Side-chain substitutions in an antibody Fv against a bacterial peptide ABC transporter substrate-binding protein

Target sequence: MSIRESDWKAFKRLRAVALERFSQRVLDECQEIYSKRDATAHERYGELYDLIHERNREMAHAFDHFSRSKALLSLRLIRMHNLLTEAEVAEFSEETQFATDVDR

Starting Fv, numbered sequentially along each chain: VH: QITLKESGPTLVKPTQTLTLTCTFSGFSFDYGSSTLSWIRQPPGKALEWLALINYRDRKYNNPSLKSRLTVTKDTSKNQVVLTMTNMDPVDTATYYCARVRSSFTFDYWGQGTLVTVSS VL: DIQMTQSPSSLSTSVGDRVTITCRASQGIEFLLAWYQQKPGKAPKLLIYEADFLRSGVASRFSGSGSGTDFTFTISSLQPEDVATYFCQQTLWIPRTFGQGTKLEIK

In silico complex, binder last:
């Protein structure tokens, strides 16, 4: 199912908002690892590498397929990550909200 | 480091309510995309997902059990609580608490607790 | 509910052999498929997520592939410590559902 044009316009803007929120969450997680007092520098270094490696894969899957044909899957993944507010989700048509509903 | 541990009764009579507590450590529940889930496994059978609760208190329950399940959290105690009403012998299973990653998989599991439902 | 069907249900083979386990979803799940290992008396361990991404710290002999409805899990050269039950799980739809498992034994 392809996304209708009005929803595509909303998606383009809100995808950029979601990407920034995703990125900030990852940076916050990095700070938590970096600040551990009971882990060695080598342990923290390895843990940071693993985190970034995993988050980069998740980011790519949610955001890198930037096209009308993949927009609904991307929007569902963005919603599964809880990267949009209820008000932001409400900007989409009811059809798109239903097709990307994370309760389904 | 990252640990989860289930606690609660191991024997429950039919019709009683089961309450299980998951106590976790080694990660911030309120940070990032951390989410906790309950999963069960009847002896010799497949895993069955029960419920989850995320850091923003959004909850998802398995629709087949929705009316029987309640999940709550207390982040000050690092705990998530599962309540399951009207227990039946078919609910006999090992109950697991697990952390959900943003990849929507269960990356850290508790050891599990066997709950037997019999008269 | 999305049914996850694994094949075979059990498998007995020799150390060093290539092991292949399949998982089929009753509906499309894109790439949102994970593989777990469960040893007797232990909780499951996540090996692979998003169909083909090996979790950090998991041995490179494990791999996954597939998308849509058909997925494959492979152990390139079976080791004695790989005796376990292996499960797939879909993560796109509610409820999250698991395959029935494949019990792997060594002859």
């Amino acid at each position: 199912m392809s996304i209708r044009e009005s929803d595509w316009k909303a998606f383009k803007r809100l995808r950029a908002v979601a990407l920034e929120r995703f990125s900030q969450r990852v940076l916050d997680e990095c700070q938590e690892i970096y600040s551990k007092r009971d882990a060695t520098a080598h342990e923290r270094y390895g843990e940071l590498y693993d985190l970034i490696h995993e988050r980069n894969r998740e980011m790519a899957h949610a955001f890198d397929h930037f096209s009308r044909s993949k927009a609904l899957l991307s929007l569902r993944l963005i919603r599964m990550h809880n990267l949009l507010t209820e008000a932001e989700v409400a900007e989409f048509s009811e059809e798109t909200q239903f097709a990307t509903d994370v309760d389904r | 480091q990252i640990t989860l541990k289930e606690s609660g009764p191991t024997l429950v009579k039919p019709t009683q309510t089961l309450t299980l507590t998951c106590t976790f450590s080694g990660f911030s529940f309120d940070y990032g995309s951390s989410t906790l889930s309950w999963i069960r496994q009847p002896p010799g059978k497949a895993l069955e997902w029960l419920a989850l609760i995320n850091y923003r208190d959004r909850k998802y329950n398995n629709p087949s059990l929705k009316s029987r399940l309640t999940v709550t959290k207390d982040t000050s105690k690092n705990q998530v609580v599962l309540t399951m009403t009207n227990m039946d012998p078919v609910d006999t299973a090992t109950y697991y608490c697990a952390r959900v990653r943003s990849s929507f998989t269960f990356d850290y599991w508790g050891q599990g607790t066997l709950v037997t439902v019999s008269s | 509910d999305i049914q996850m069907t694994q094949s075979p249900s059990s498998l007995s083979t020799s150390v060093g052999d290539r092991v292949t386990i399949t998982c089929r979803a009753s509906q499309g799940i894109e790439f949102l498929l994970a593989w777990y290992q469960q040893k007797p008396g232990k909780a499951p361990k996540l090996l692979i997520y998003e169909a083909d991404f090996l979790r950090s710290g998991v041995a490179s002999r494990f791999s996954g592939s597939g998308s849509g409805t058909d997925f494959t899990f492979t152990i390139s050269s079976l080791q004695p410590e790989d005796v376990a039950t292996y499960f797939c799980q879909q993560t796109l739809w509610i409820p999250r559902t698991f395959g029935q498992g494949t019990k792997l034994e060594i002859k």

All structures and binding changes described here were computed predictions, with no laboratory measurement.

1. In the variant with heavy-chain asparagine in place of Asp30 and leucine in place of Gly32, predicted recognition of the target was better than at the start. Glycine had only grazed target Arg25, whereas leucine lay against Arg25, Asp28, Glu29 and Glu32 along a target helix. Asn30 merely brushed target Glu32, although removing a negative charge near this acidic patch may also have helped. Both substitutions were carried forward.

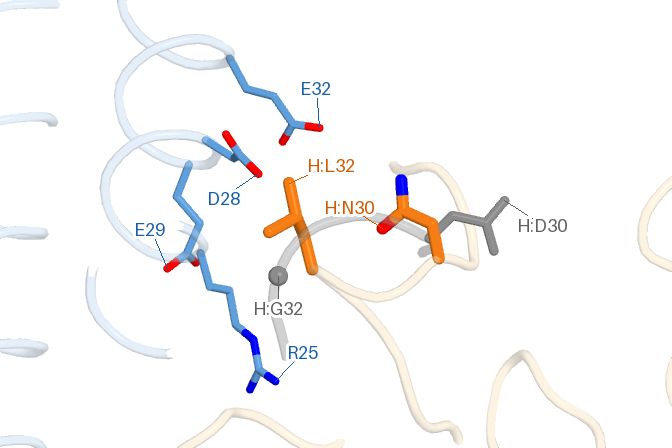
Heavy-chain Asn30 and Leu32 (new side chains orange, old gray) with target Arg25, Asp28, Glu29 and Glu32 (blue). Here and below, any dashes link polar atoms that lie close in one sampled model; the text counts only contacts that most of the models share.

2. With light-chain phenylalanine in place of Leu92 and asparagine in place of Trp93, the target was predicted to be bound about as well as by the best design so far. Phe92 preserved the backbone hydrogen bond and packing with target Arg76. Asn93 traded tryptophan's packing against target Arg76 and Arg104 for a hydrogen bond to Arg76, perhaps an even exchange. The pair was not kept.

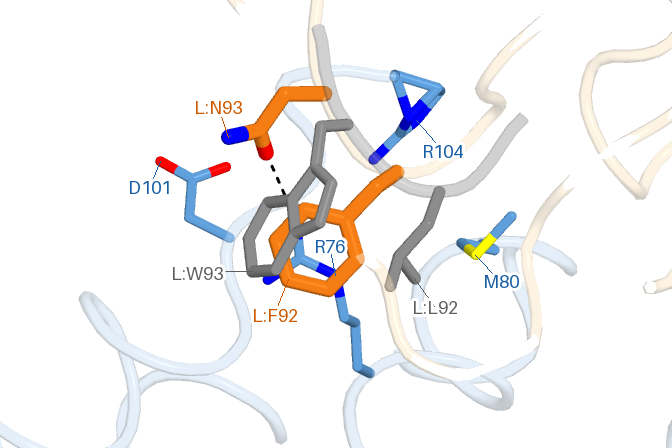
Light-chain Phe92 and Asn93 in place of leucine and tryptophan, with target Arg76 and Arg104.

3. The variant with proline in place of heavy-chain Leu32 and aspartate in place of light-chain Leu92 was modelled as a greatly impaired binder. Proline retained only target Arg25 from leucine's helical patch, heavy-chain Tyr31 lost its hydrogen bond to target Asp28, and the binder shifted position. Asp92 formed salt bridges with target Arg76 and Arg104, but these apparently could not compensate.

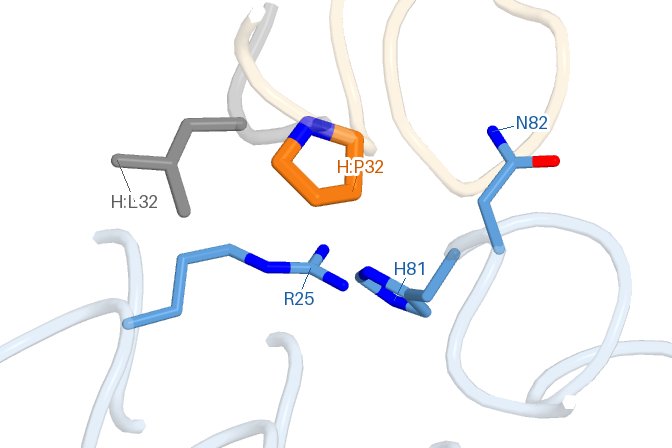
Heavy-chain proline in place of Leu32 with target Arg25, the old binder overlaid on the new pose.

4. Isoleucine in place of heavy-chain Leu32, with aspartate in place of light-chain Phe53, gave a large predicted loss in affinity. Isoleucine reached only target Arg25; it branches closer to the backbone than leucine, which may suit this helix less well. Asp53 gained a salt bridge to target Arg57 but gave up the ring's contact with target Glu54.

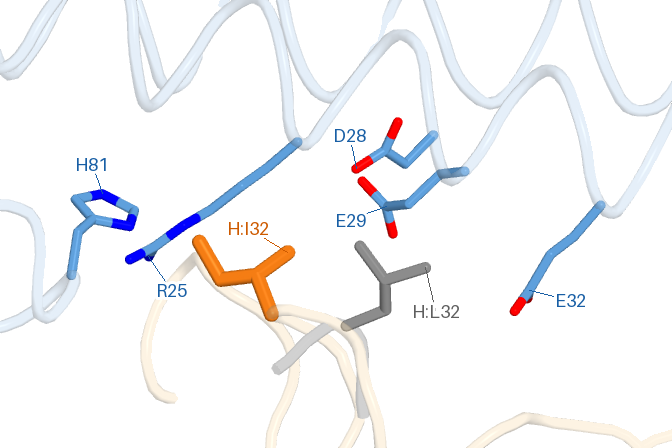
Heavy-chain isoleucine in place of Leu32, with target Arg25, Asp28, Glu29 and Glu32.

5. In the variant with heavy-chain isoleucine in place of Tyr31 and glutamine in place of Phe104, computed recognition was far poorer. Ile31 still met target Arg25 but lost both packing and hydrogen bonding with Asp28. Gln104 stayed against target Met80 and let go of His81. Removing either aromatic side chain could have contributed.

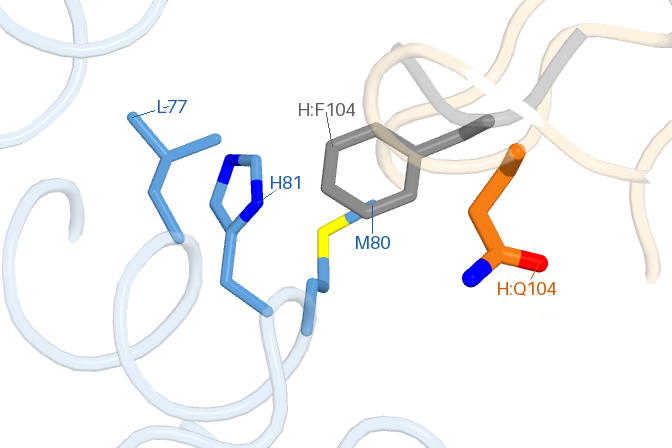
Heavy-chain glutamine in place of Phe104, with target Leu77, Met80 and His81.

6. With threonine in place of heavy-chain Ser102 and asparagine in place of light-chain Trp93, the target was expected to be bound less well than by the best design so far. Serine's hydrogen bonds to target Arg55 and Glu58 gave way to threonine resting against His81, while Asn93 hydrogen-bonded to target Arg76. Since Asn93 had been tolerated in variant 2, threonine seemed the likelier cause.

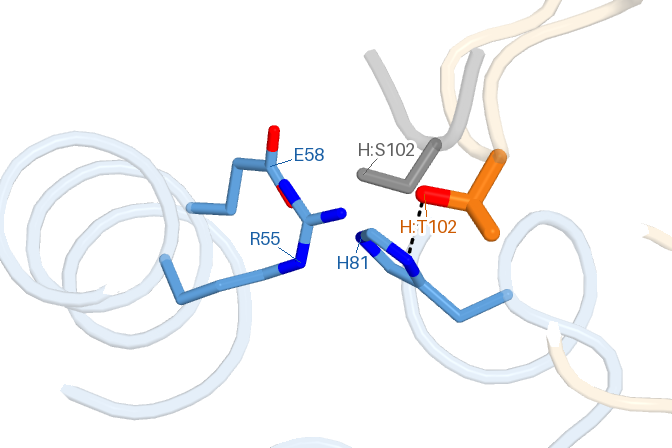
Heavy-chain threonine in place of Ser102, with target Arg55, Glu58 and His81.

7. For light-chain isoleucine in place of Leu32 and asparagine in place of Leu92, the computed verdict was a much weaker binder. Ile32 exchanged a faint contact with target Leu77 for packing against Met80, and Asn92 replaced packing against target Arg76 with another hydrogen bond. Across the interface, heavy-chain Leu32 lost target Glu29 and Glu32, so the cost may have been partly indirect.

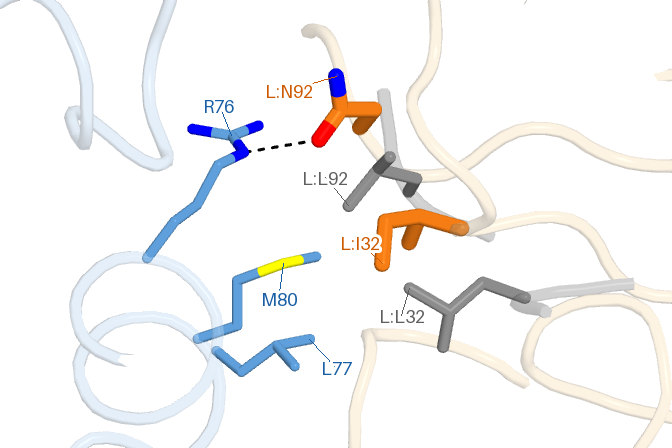
Light-chain Ile32 and Asn92 in place of leucines, with target Arg76, Leu77 and Met80.

8. Light-chain phenylalanine in place of Leu92, with leucine in place of Arg96, gave a predicted gain in affinity. Phe92 held target Arg76 as leucine had, possibly offering a broader face to the arginine. Arg96 had only skimmed target Met80, and Leu96 made no lasting contact, though shedding a positive charge beside methionine may have helped. Heavy-chain Ser102 moved its hydrogen bonding from target Glu58 to His81, and heavy-chain Phe104 left target His81 and met Val102. Both substitutions were carried forward, their contributions unseparated.

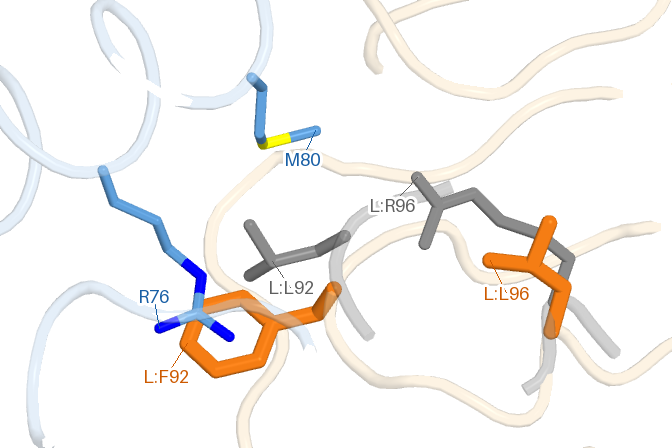
Light-chain Phe92 and Leu96 in place of leucine and arginine, with target Arg76 and Met80.

9. In the variant with threonine in place of both heavy-chain Tyr31 and Ser102, predicted recognition was poorer than with variant 8, now the best design so far. Thr31 lost target Arg25 and Asp28, and neighbouring heavy-chain Leu32 lost the acidic residues of that helix, suggesting that tyrosine helped seat the loop. Thr102 leaned against target Glu58 instead of hydrogen-bonding to His81.

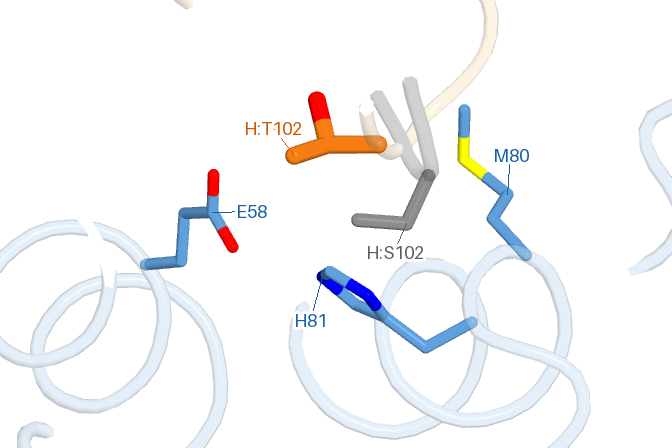
Heavy-chain threonine in place of Ser102, with target Glu58, Met80 and His81.

10. With phenylalanine in place of both heavy-chain Tyr31 and Tyr60, the target was predicted to be bound less well. Each substitution removed only a hydroxyl. Phe60 kept the contact with target Asp103, whereas Phe31 kept target Arg25 but lost Asp28, hydrogen bond included. The hydroxyl at position 31 therefore looked the more important.

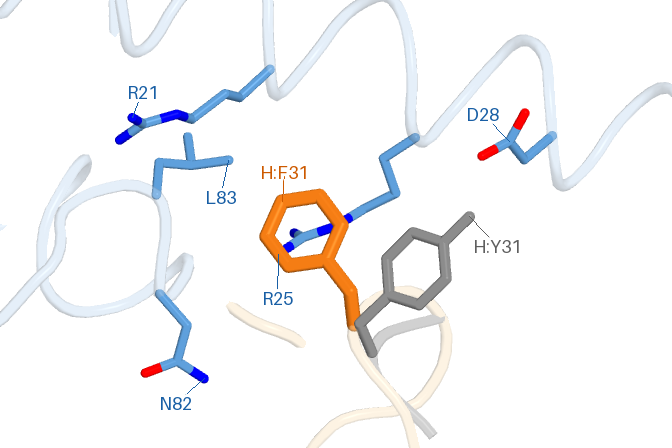
Heavy-chain phenylalanine in place of Tyr31, with target Arg25 and Asp28.

11. The variant with light-chain glutamine in place of Leu54 and aspartate in place of Trp93 was modelled as a roughly equivalent binder. Position 54 had no persistent target contact in either form. Tryptophan had lain against target Val102 and Arg104, while aspartate formed salt bridges with Arg76 and Arg104, so charge pairing apparently stood in for bulk. The pair was not adopted.

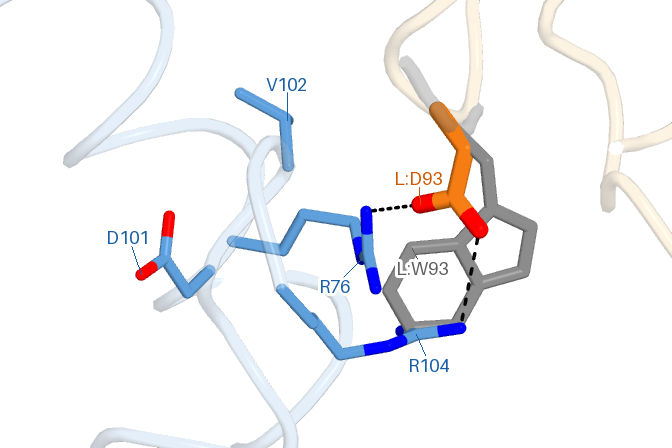
Light-chain aspartate in place of Trp93, with target Arg76, Val102 and Arg104.

12. Leucine in place of both light-chain Phe31 and Trp93 brought a large loss in computed affinity. Leu31 retained target His61 but no longer reached Leu77. Leu93 touched target Val102 and Arg104, just as tryptophan had. Smaller side chains may have buried less surface without adding polar bonds, but the contacts explained little of so large a drop.

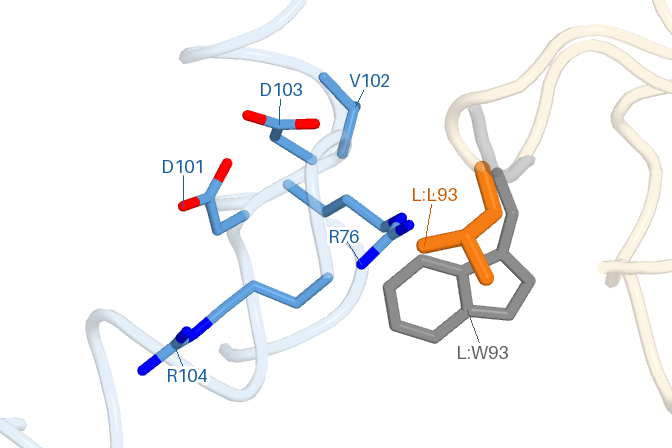
Light-chain leucine in place of Trp93, with target Val102 and Arg104.

13. In the variant with light-chain tyrosine in place of Phe53 and phenylalanine in place of Ile94, modelled recognition was far poorer. Tyr53 kept target Arg57 and added His53. Phe94 still touched target Val102, but their backbone-to-backbone hydrogen bond disappeared, and light-chain Trp93 and heavy-chain Phe104 also lost that valine. The bulkier ring may have disturbed the fit of the target's terminal loop.

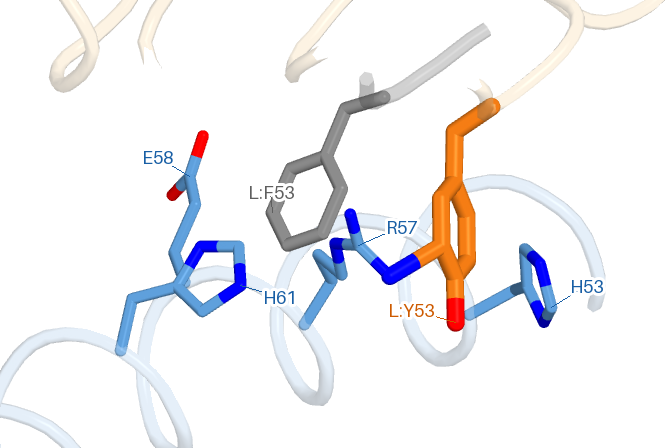
Light-chain tyrosine in place of Phe53, with target His53 and Arg57.

14. With tyrosine in place of both light-chain Phe53 and Phe92, the target was expected to be bound more weakly than by the best design so far. Tyr53 stayed against target Arg57 and added packing and a hydrogen bond at Glu54, the latter to its backbone. Tyr92 preserved the interactions with target Arg76. These contacts did not explain the loss.

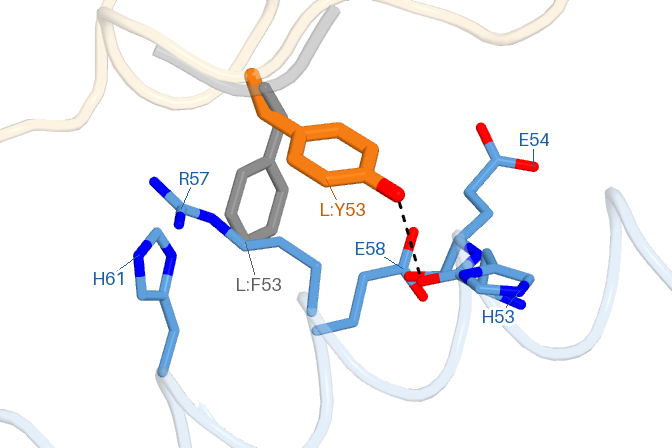
Light-chain tyrosine in place of Phe53, with target Glu54 and Arg57.

15. For arginine in place of heavy-chain Tyr60 and tyrosine in place of light-chain Asp52, the predicted verdict was a comparable binder. Arg60 maintained contact with target Asp103 and added a salt bridge to it. Tyr52 reached target His61, where aspartate had had no stable partner. The cost of displacing water may have offset these additions, and neither substitution was retained.

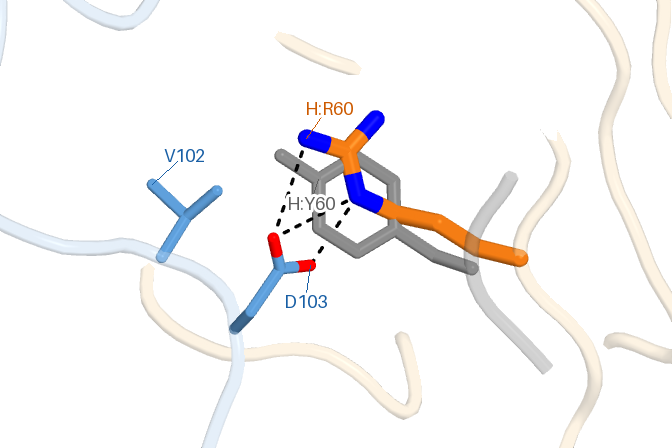
Heavy-chain arginine in place of Tyr60, with target Val102 and Asp103.

16. Light-chain aspartate in place of Phe53, with arginine in place of Ser56, lowered predicted affinity. Asp53 added a salt bridge to target Arg57 and a hydrogen bond to His61. Arg56 turned serine's hydrogen bond with target Glu54 into a salt bridge, but sat near the like charge of target Arg55. Heavy-chain Arg101 lost its own bridge to Glu54, suggesting that the binder's arginines competed.

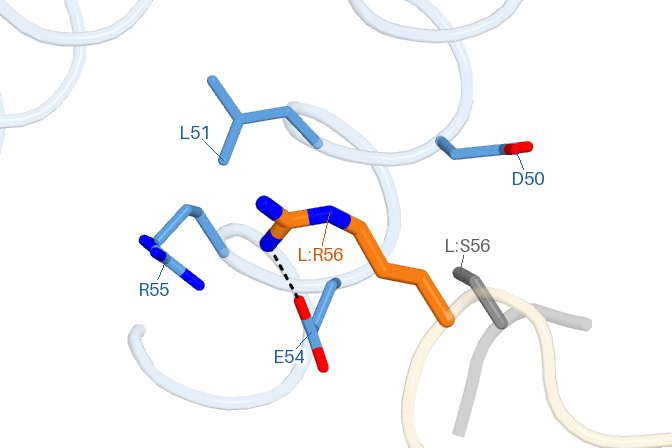
Light-chain arginine in place of Ser56, with target Asp50, Leu51, Glu54 and Arg55.

17. In the variant with light-chain glycine in place of Asp52 and leucine in place of Phe92, computed recognition was much poorer. Leu92 kept the backbone hydrogen bond to target Arg76 but rested against Leu73 instead. The binder moved, loosening the hold of heavy-chain Tyr31 and Leu32 on target Asp28. Position 52 made no regular contact before or after, yet glycine could have made its loop more flexible, so either substitution might have been responsible.

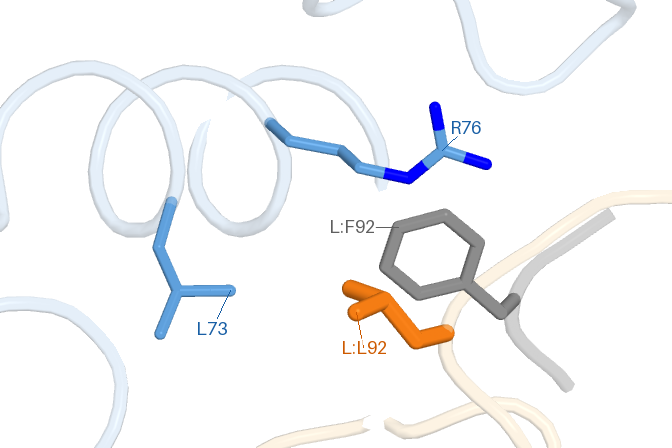
Light-chain leucine in place of Phe92, with target Leu73 and Arg76.

18. With phenylalanine in place of heavy-chain Tyr31 and glutamine in place of light-chain Glu50, the target was predicted to be bound less well. Phe31 lost target Arg25 and Asp28, and heavy-chain Leu32 lost target Asp28 and Glu32. Gln50 remained against target His61 without glutamate's hydrogen bond. Losses at either site could account for the result.

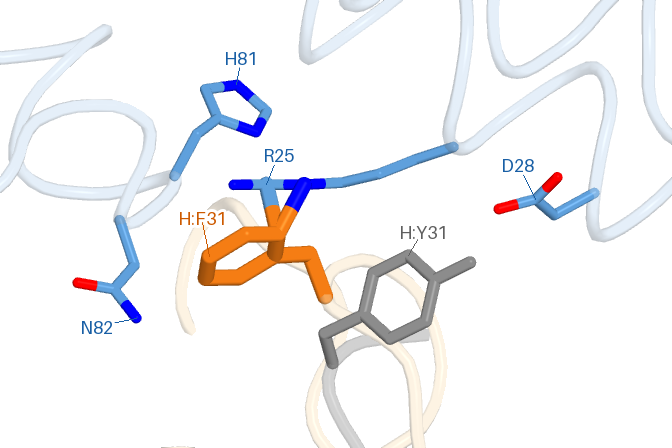
Heavy-chain phenylalanine in place of Tyr31, with target Arg25 and Asp28.

The best design overall was variant 8, carrying heavy-chain Asn30 and Leu32 and light-chain Phe92 and Leu96. Its interface was modelled with confidence, and it was predicted to bind far better than the starting Fv.

Final sequence: VH: QITLKESGPTLVKPTQTLTLTCTFSGFSFNYLSSTLSWIRQPPGKALEWLALINYRDRKYNNPSLKSRLTVTKDTSKNQVVLTMTNMDPVDTATYYCARVRSSFTFDYWGQGTLVTVSS VL: DIQMTQSPSSLSTSVGDRVTITCRASQGIEFLLAWYQQKPGKAPKLLIYEADFLRSGVASRFSGSGSGTDFTFTISSLQPEDVATYFCQQTFWIPLTFGQGTKLEIK

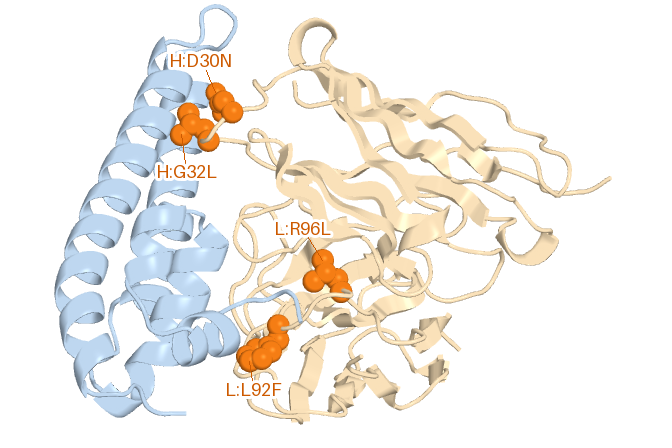
The final complex, with the target pale blue, the binder pale orange and side chains differing from the start as orange spheres.

Because substitutions came in pairs, the preferences of individual positions remained inferences. On the heavy chain, the predictions favored Tyr31, hydrogen-bonded to target Asp28, beside Leu32 lying along the target helix from Arg25 to Glu32. Every variant replacing either fared worse. They also favored a small hydroxyl side chain, Ser102, at target His81, with Arg101 pairing with target Glu54 and Glu58 and Phe104 against target Val102.

On the light chain, the predictions favored phenylalanine at position 31 against target His61 and Leu77, at 53 against Arg57, and at 92 against Arg76, the last together with uncharged light-chain Leu96. Light-chain Glu50 and Ser56 supplied hydrogen bonds to target His61 and Glu54, and light-chain Ile94 paired its backbone with target Val102. Position 93 was more permissive, accepting tryptophan or a polar partner for the target's arginines.

The predictions disfavored variants with proline or isoleucine at heavy-chain 32, threonine at heavy-chain 102, polar replacements at light-chain 53 or 92, a bulky ring at light-chain 94, or extra positive charge near target Arg55. Added salt bridges never produced a predicted gain, and the favored design combined close packing with well-placed hydrogen bonds.